User: A lone histidine sits near a run of leucines and a strand on this YbaB/EbfC family nucleoid-associated protein from Amycolatopsis. I have a 72-residue minibinder aimed at that site.

Target: MNYQDELYHLAREIDAAATAVAQTAQQIEHQPLQVPLPGDLGSITVSGAGELTAVTLDGTVLHQYSADALSRTLLRAIQDAETQAERRRVDTIAAAVTETGLA

Starting binder: MNIITFEFDPDIDYEWLKEKFIEAAKNGDDSAYEYLVALIAFLIAYKGMSEEEAKKMANDLFKEYKELKKEK

Predicted complex (target, then binder):
């Protein structure tokens, strides 16, 4: 096996590993994440990329909250869900890189 | 059990959600509260509002809700 064949095989291995990591990243971005709201209000759902996709509410308890409390609760929950999604994405990609043997 | 789910599409018109809120409020429909919360969540998520801006908008929407009920 000559030097050029060794470089060709290494490049193919690197390309295959990069493709596998990219596929994992794309898959996790499509996996939703549900975060509970306090006070039995319900939950919010974000995409794997952290974008809000749904809000689920228990209408029986909703009327007990002021506008200020609702907005503060929603803001915190949305920010928390975005943080959780980013953390999951980073952790999942790191694990995928480790499995390829490149890190 | 009054569990209601609002699904958001980035292409959903903000004006549609606002119109549903106003319609429900004018009819005295309890769903007005659910539309209000969905509207606040939309503004936070897609308009990049700060906490203070979101609180102000929520209070303005509650005031509008009360005025709309009086017009019934």
């Amino acid at each position: 096996m000559n030097y050029q064949d060794e470089l060709y095989h290494l490049a193919r291995e690197i390309d295959a590993a990069a493709t596998a990591v990219a596929q994992t990243a794309q898959q996790i971005e499509h996996q939703p994440l549900q975060v509970p709201l306090p006070g039995d209000l319900g939950s919010i759902t974000v995409s794997g990329a952290g974008e809000l996709t749904a809000v689920t509410l228990d209408g029986t308890v909703l009327h007990q909250y002021s506008a200020d409390a609702l907005s503060r609760t929603l803001l915190r929950a949305i920010q928390d869900a975005e943080t959780q999604a980013e953390r999951r994405r980073v952790d999942t990609i790191a694990a995928a890189v480790t499995e390829t043997g490149l890190a | 059990m009054n569990i209601i789910t609002f699904e958001f599409d980035p292409d959903i018109d903000y004006e549609w959600l606002k119109e549903k809120f106003i319609e429900a409020a004018k009819n005295g429909d309890d769903s007005a509260y659910e539309y209000l919360v969905a509207l606040i969540a939309f503004l936070i998520a897609y308009k990049g509002m700060s906490e203070e801006e979101a609180k102000k908008m929520a209070n303005d929407l509650f005031k509008e809700y009360k005025e709309l009920k009086k017009e019934k």

How do they meet?

Advisor: The binder's first strand pairs with the target's strand from T53 to L57, while its second and third helices cover target residues including L62, H63, A67, L74 and L75. All structures and binding effects here are model predictions, not experimental findings.

User: Would you expect F6P/D30F to destabilise the complex?

Advisor: Yes, it is likely destabilised, and no reliable pose emerges. Binder F6 makes a backbone hydrogen bond with target V55 and rests against L57, while binder D30 only grazes target H63. Proline lacks a backbone NH and may disrupt strand pairing, though the two changes are not separated. The starting design stays.

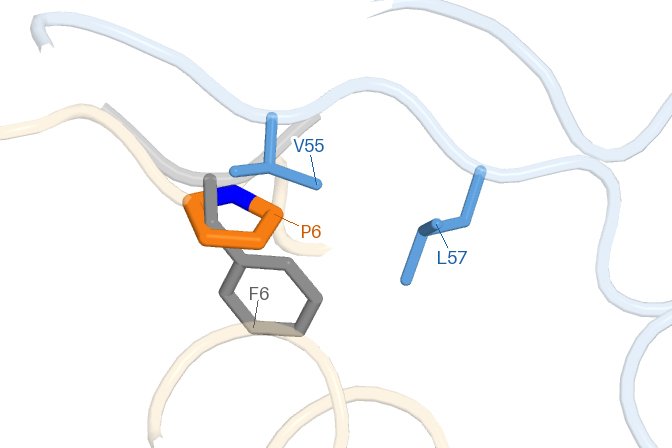
F6P near target V55 and L57, with the variant laid onto the earlier pose, the old side chain gray, the new one orange and target residues blue. Only one of the repeated predictions is pictured each time, with dashes for its possible hydrogen bonds; only those that persist from model to model count as bonds in the text.

User: What is the expected affinity change for N2R/E51V?

Advisor: A predicted decrease, so neither is kept. Binder N2 lies against target G59 and T60, with a backbone hydrogen bond to G59, and binder E51 touches target L75. The variant has no dependable pose to show which change matters.

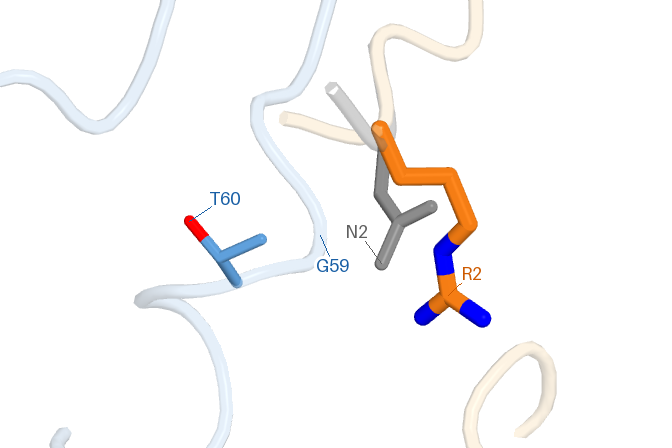
N2R beside target G59 and T60.

User: Does the F6I variant still hold onto the target as well as before?

Advisor: Yes, and it is predicted to hold even better, becoming the best design so far. Binder I6 keeps the backbone hydrogen bond with target V55 but gives up the ring's contact with L57. The contacts don't explain the gain, though isoleucine's preference for strands may help.

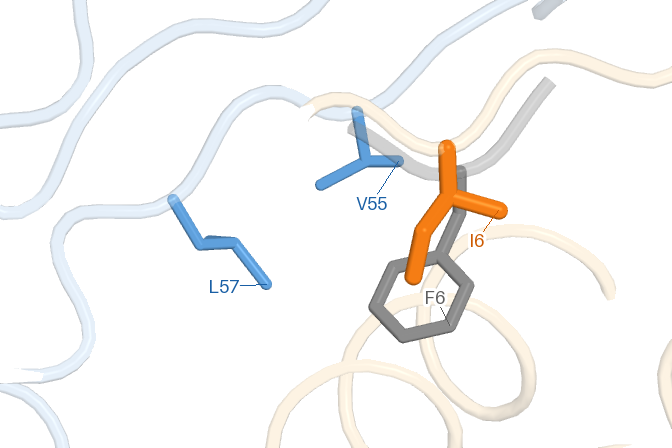
F6I beside target V55 and L57.

User: Say whether adding F8I hurts or helps binding.

Advisor: It is predicted to hurt, so F8 stays. The backbone hydrogen bond with target T53 survives, but the side chain now touches target L52 and V55 instead of L52 and T53. Binder I44 gains target L74, while binder A45 and E51 lose target I78 and R72, respectively. The ring may fill this corner better, helping to seat the helices.

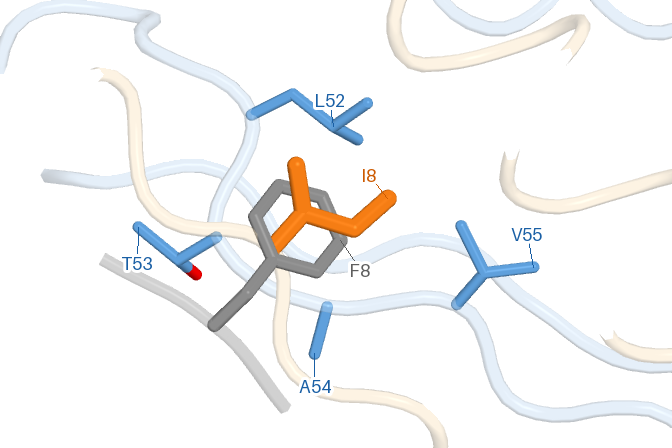
F8I among target L52, T53, A54 and V55.

User: What happens to binding when the binder carries I3Y/A58L?

Advisor: It probably deteriorates sharply, and both are dropped. Binder Y3 extends its contacts from target D58 to T56 and L57, and binder L58 reaches target S71 as well as A67. However, binder A41 leaves target L74, and binder N59 loses its hydrogen bond to target D68. The added bulk may push the helices out of place.

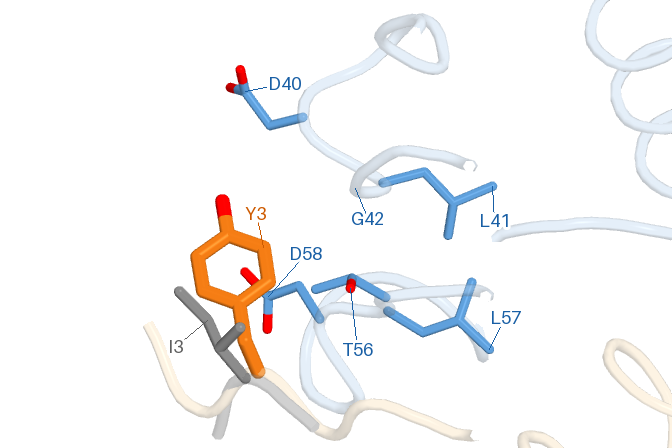
I3Y with target T56, L57 and D58.

User: If we swap in F8W/E34S/N59D, does the binder hold on any differently?

Advisor: Yes, it is predicted to lose much of its hold, with no credible pose, so the set is discarded. Binder F8 sits against target L52 and T53, and binder E34 against target L57 and L62. N59D puts a negative charge where the binder hydrogen-bonds to target D68. Repulsion is plausible, but any of the three could be responsible.

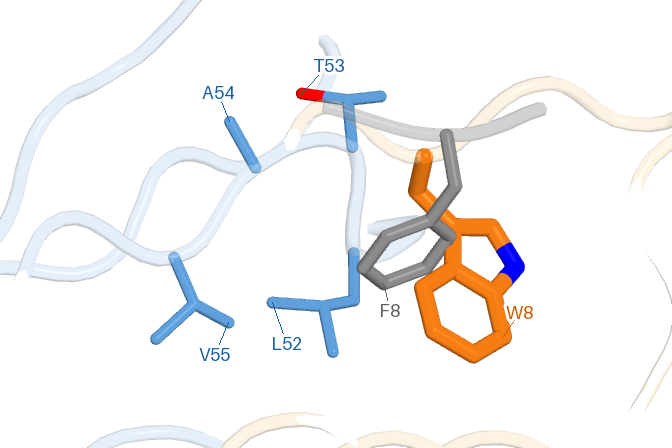
F8W by target L52, T53, A54 and V55.

User: Would you expect E34W to destabilise the complex?

Advisor: Yes, it is likely much less stable, and E34 stays. The glutamate lies against target L57 and L62, whereas tryptophan yields no trustworthy pose. Despite those hydrophobic neighbours, there may be too little room for a rigid double ring.

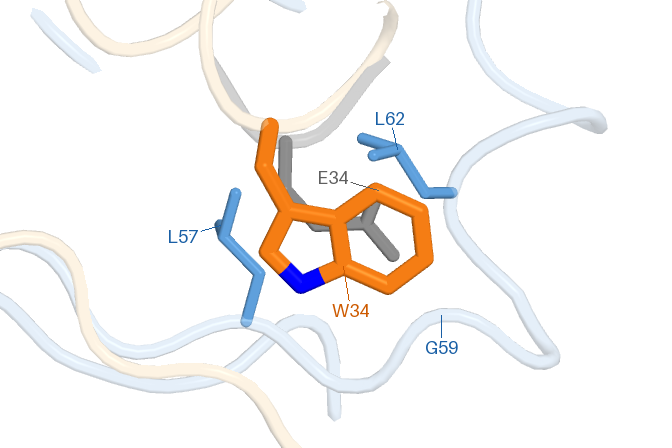
E34W near target L57, G59 and L62.

User: What is the expected affinity change for T5V?

Advisor: A large predicted decrease, with no reliable pose, so T5 is retained. Binder T5 hydrogen-bonds to target T56. Valine has nearly the same shape, with a methyl replacing the hydroxyl, which suggests that the polar link matters.

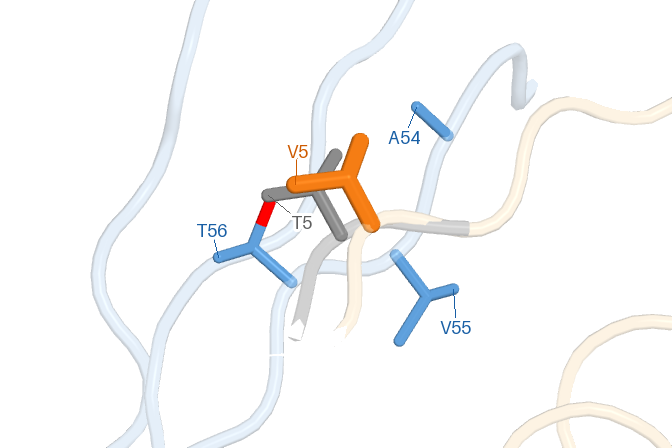
T5V alongside target A54, V55 and T56.

User: Does E7L/F8P/E51L hold onto the target as well as before?

Advisor: No, it is predicted to hold far less well and is set aside. Binder E7 contacts target A54, binder E51 contacts target R72 and L75, and binder F8 pairs its backbone with target T53. The variant finds no convincing pose. Proline would remove a ring and disturb the strand, although its effect is not isolated.

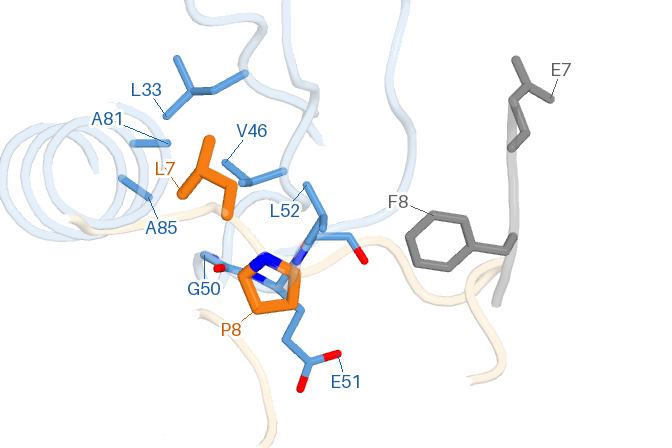
F8P and E7L laid onto the earlier pose, near target residues including G50, E51 and L52.

User: Say whether T5V/Y33W hurts or helps binding.

Advisor: It hurts greatly in the prediction, leaving no dependable pose, and neither is kept. Binder Y33 rests on target L62 and H63, and T5V again removes the hydroxyl facing target T56. Since T5V alone does similar damage, this says little about tryptophan.

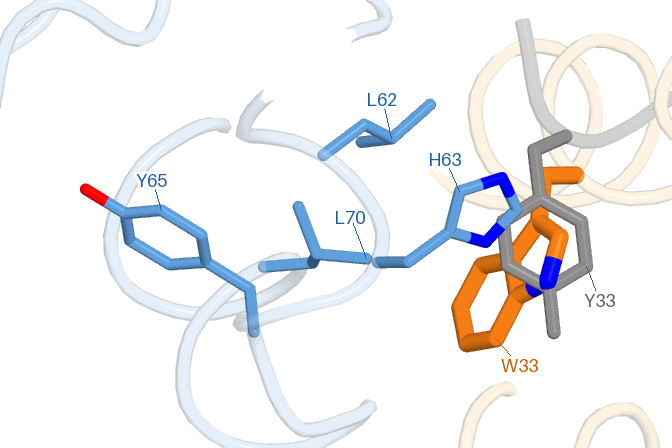
Y33W near target L62, H63, Y65 and L70.

User: What happens to binding with I4L/Y33L/E34Q?

Advisor: It probably improves greatly, and all three join F6I in the best design so far. Binder L4 preserves the backbone hydrogen bond with target L57, and binder L33 still covers target L62 and H63. Binder Q34 keeps the glutamate's contacts, reaches target G59 and adds a hydrogen bond to L57's backbone, while binder K55 loses target D68. Glutamine's amide can donate a hydrogen bond that a carboxylate cannot, a plausible explanation, though the changes share the credit.

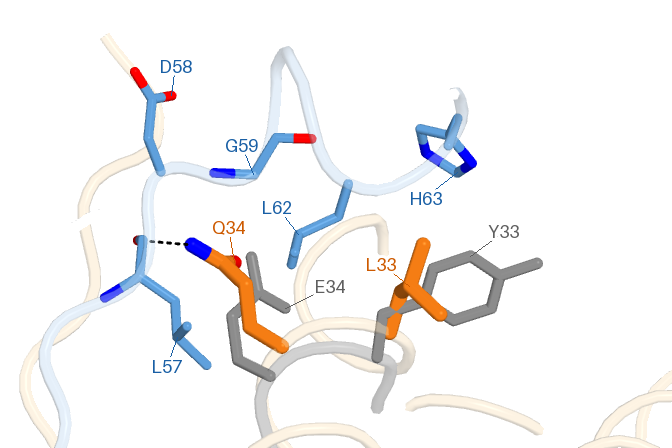
E34Q and Y33L with target L57, G59, L62 and H63.

User: If we swap in K55L, does the binder hold on any differently?

Advisor: Yes, its predicted hold weakens, so K55 stays. Leucine removes a positive charge near target R72 and touches target D68 and R72. Binder E51 also gains a salt bridge with that arginine, but binder A58 loses target A67. The apparent gains don't explain the result; perhaps leucine suits these charged surroundings poorly.

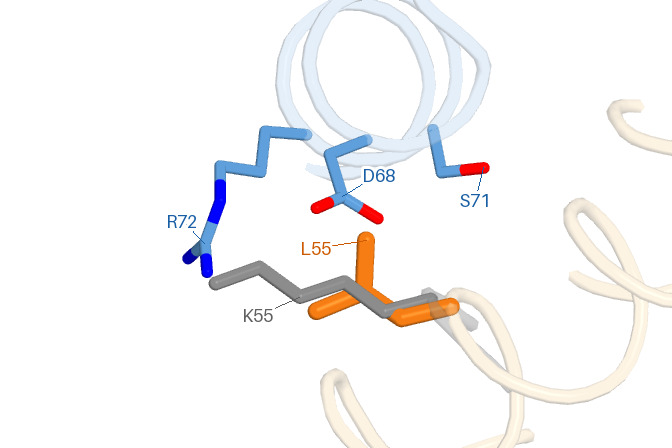
K55L near target D68, S71 and R72.

User: Would you expect M1S/V37G to destabilise the complex?

Advisor: No, it is likely stabilised, making this the best design so far. Binder S1 brushes target D58, where methionine has no steady contact. Binder V37 presses on target L57, L62 and L74, whereas glycine only skims L57, L70 and L74. Binder N59 gains target A67. Less bulk may let the helices settle differently, but neither change is tested alone.

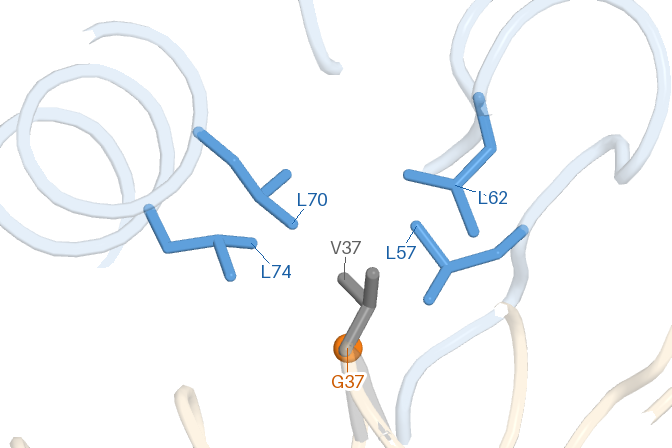
V37G facing target L57, L62, L70 and L74.

User: What is the expected affinity change for E7H/I40H/A41W?

Advisor: A steep predicted decrease, with no credible pose, so none is kept. Binder E7 hardly meets the target, but binder I40 and A41 both sit on target L74. A polar histidine and a bulky tryptophan may fit that hydrophobic spot badly, though their individual effects are unknown.

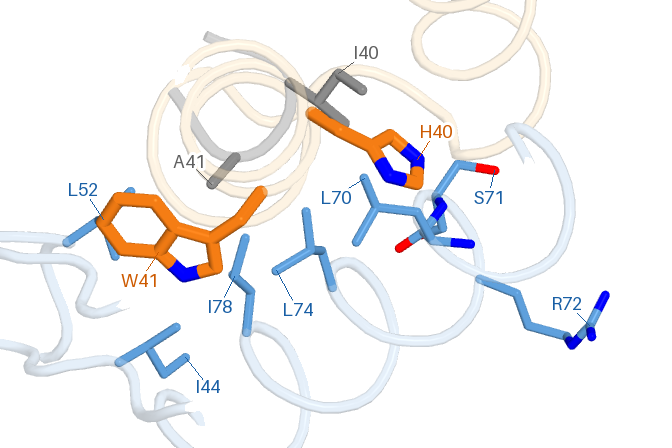
A41W and I40H laid onto the earlier pose, near target L52, L70, L74 and I78.

User: Does F42Y/M49N/F62I hold onto the target as well as before?

Advisor: No, it is predicted to hold much less well and is dropped. Binder position 42 still just grazes target L52, and position 49 loses a faint contact with target L75. Binder I62 keeps target A67 but misses L70, which phenylalanine reaches. Binder I40 gains target S71, while binder A41, A45 and A58 lose target L74, I78 and A67, respectively. Together the changes appear to unseat the helices.

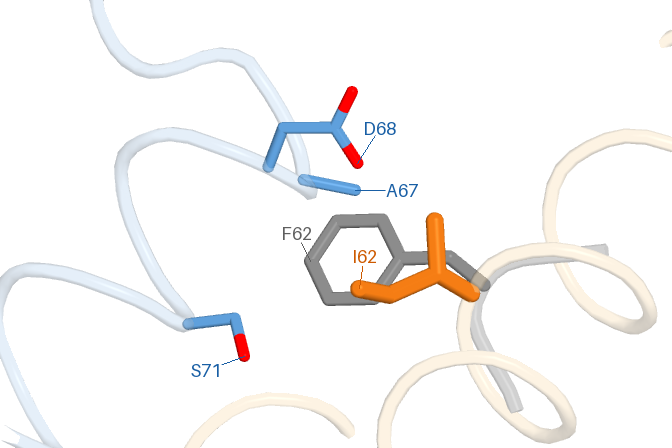
F62I near target A67, D68 and S71, with the old binder laid onto the new pose.

User: Say whether I44T/A45I hurts or helps binding.

Advisor: It is predicted to hurt badly, so both are discarded. Binder I44 spans target L74, L75 and I78, but threonine reaches only L75. Binder I45 touches target L52 and I78, just as alanine does. Binder I40 gains target L70 and S71, but binder A41 loses target L74, and binder A58 and N59 lose target A67. Lost hydrophobic cover and crowding could both contribute.

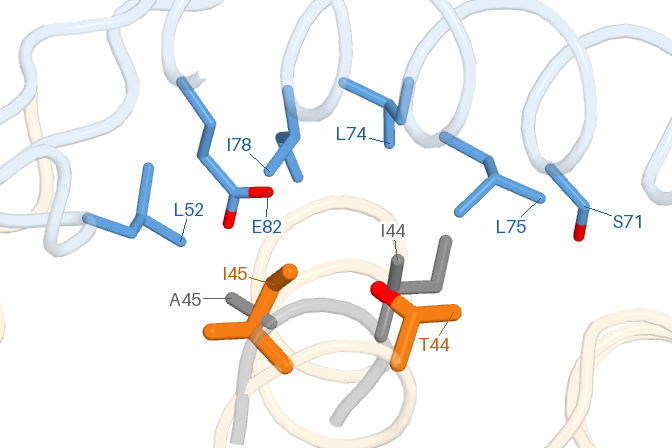
I44T and A45I with target L52, L74, L75 and I78.

User: What happens to binding with A38P/S50Q?

Advisor: It probably deteriorates a great deal, and neither is carried forward. Binder P38 meets target V55 more closely than alanine, and binder Q50 loses serine's slight contact with target L75. Binder T5 gains packing against target T56, but binder A41 and A45 lose target L74 and I78. Proline may distort the second helix, though the pair is not separated.

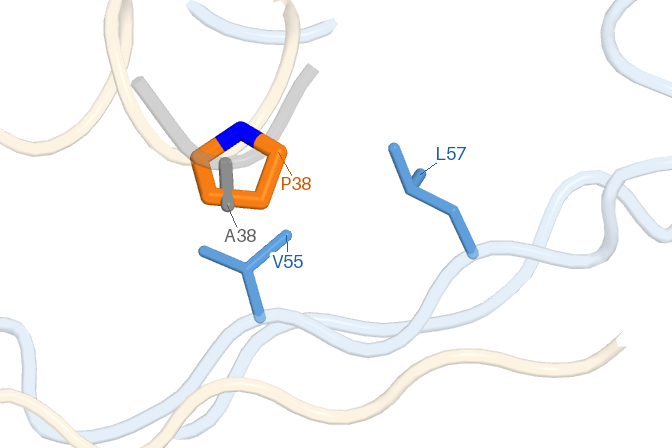
A38P next to target V55 and L57.

User: Which design comes out best overall?

Advisor: The one carrying M1S/I4L/F6I/Y33L/E34Q/V37G. It has a confidently modelled interface and is predicted to bind far better than the start.

Final binder: SNILTIEFDPDIDYEWLKEKFIEAAKNGDDSALQYLGALIAFLIAYKGMSEEEAKKMANDLFKEYKELKKEK

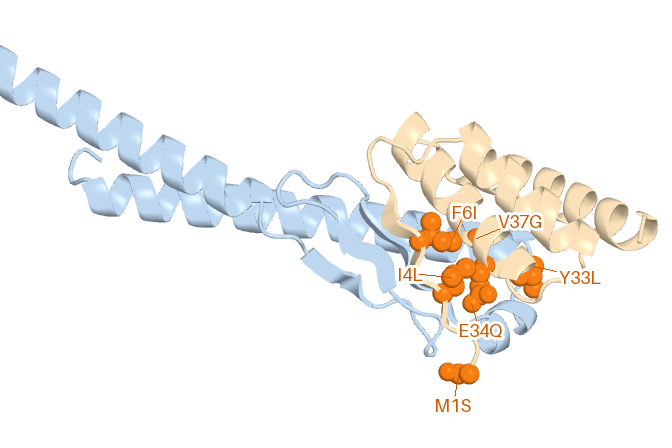
The final complex, with the target pale blue, the binder pale orange and side chains that differ from the start as orange spheres.

User: What does this target want from a binder?

Advisor: The predictions favor an unbroken strand, with binder positions 2, 4, 6 and 8 making backbone hydrogen bonds to target G59, L57, V55 and T53. They prefer threonine at binder position 5, facing target T56, isoleucine at 6 and phenylalanine at 8.

On the binder's second helix, they favor L33 over target L62 and H63, Q34 bonding to target L57's backbone, and a tiny residue at 37, although each arrives with other changes. Binder I40, A41, I44 and A45 give close hydrophobic cover to target L52, L74, L75 and I78. On the third helix, the best design keeps K55, a small A58 against target A67, N59 bonding to target D68, and the F62 ring reaching target L70.

The predictions argue against tryptophan at binder position 34, valine at 5 and leucine at 55. Less directly, they discourage proline in the strand or second helix, an acid facing target D68, and bulky or polar replacements over the leucine patch, where several of the largest predicted losses coincide with binder A41 leaving target L74.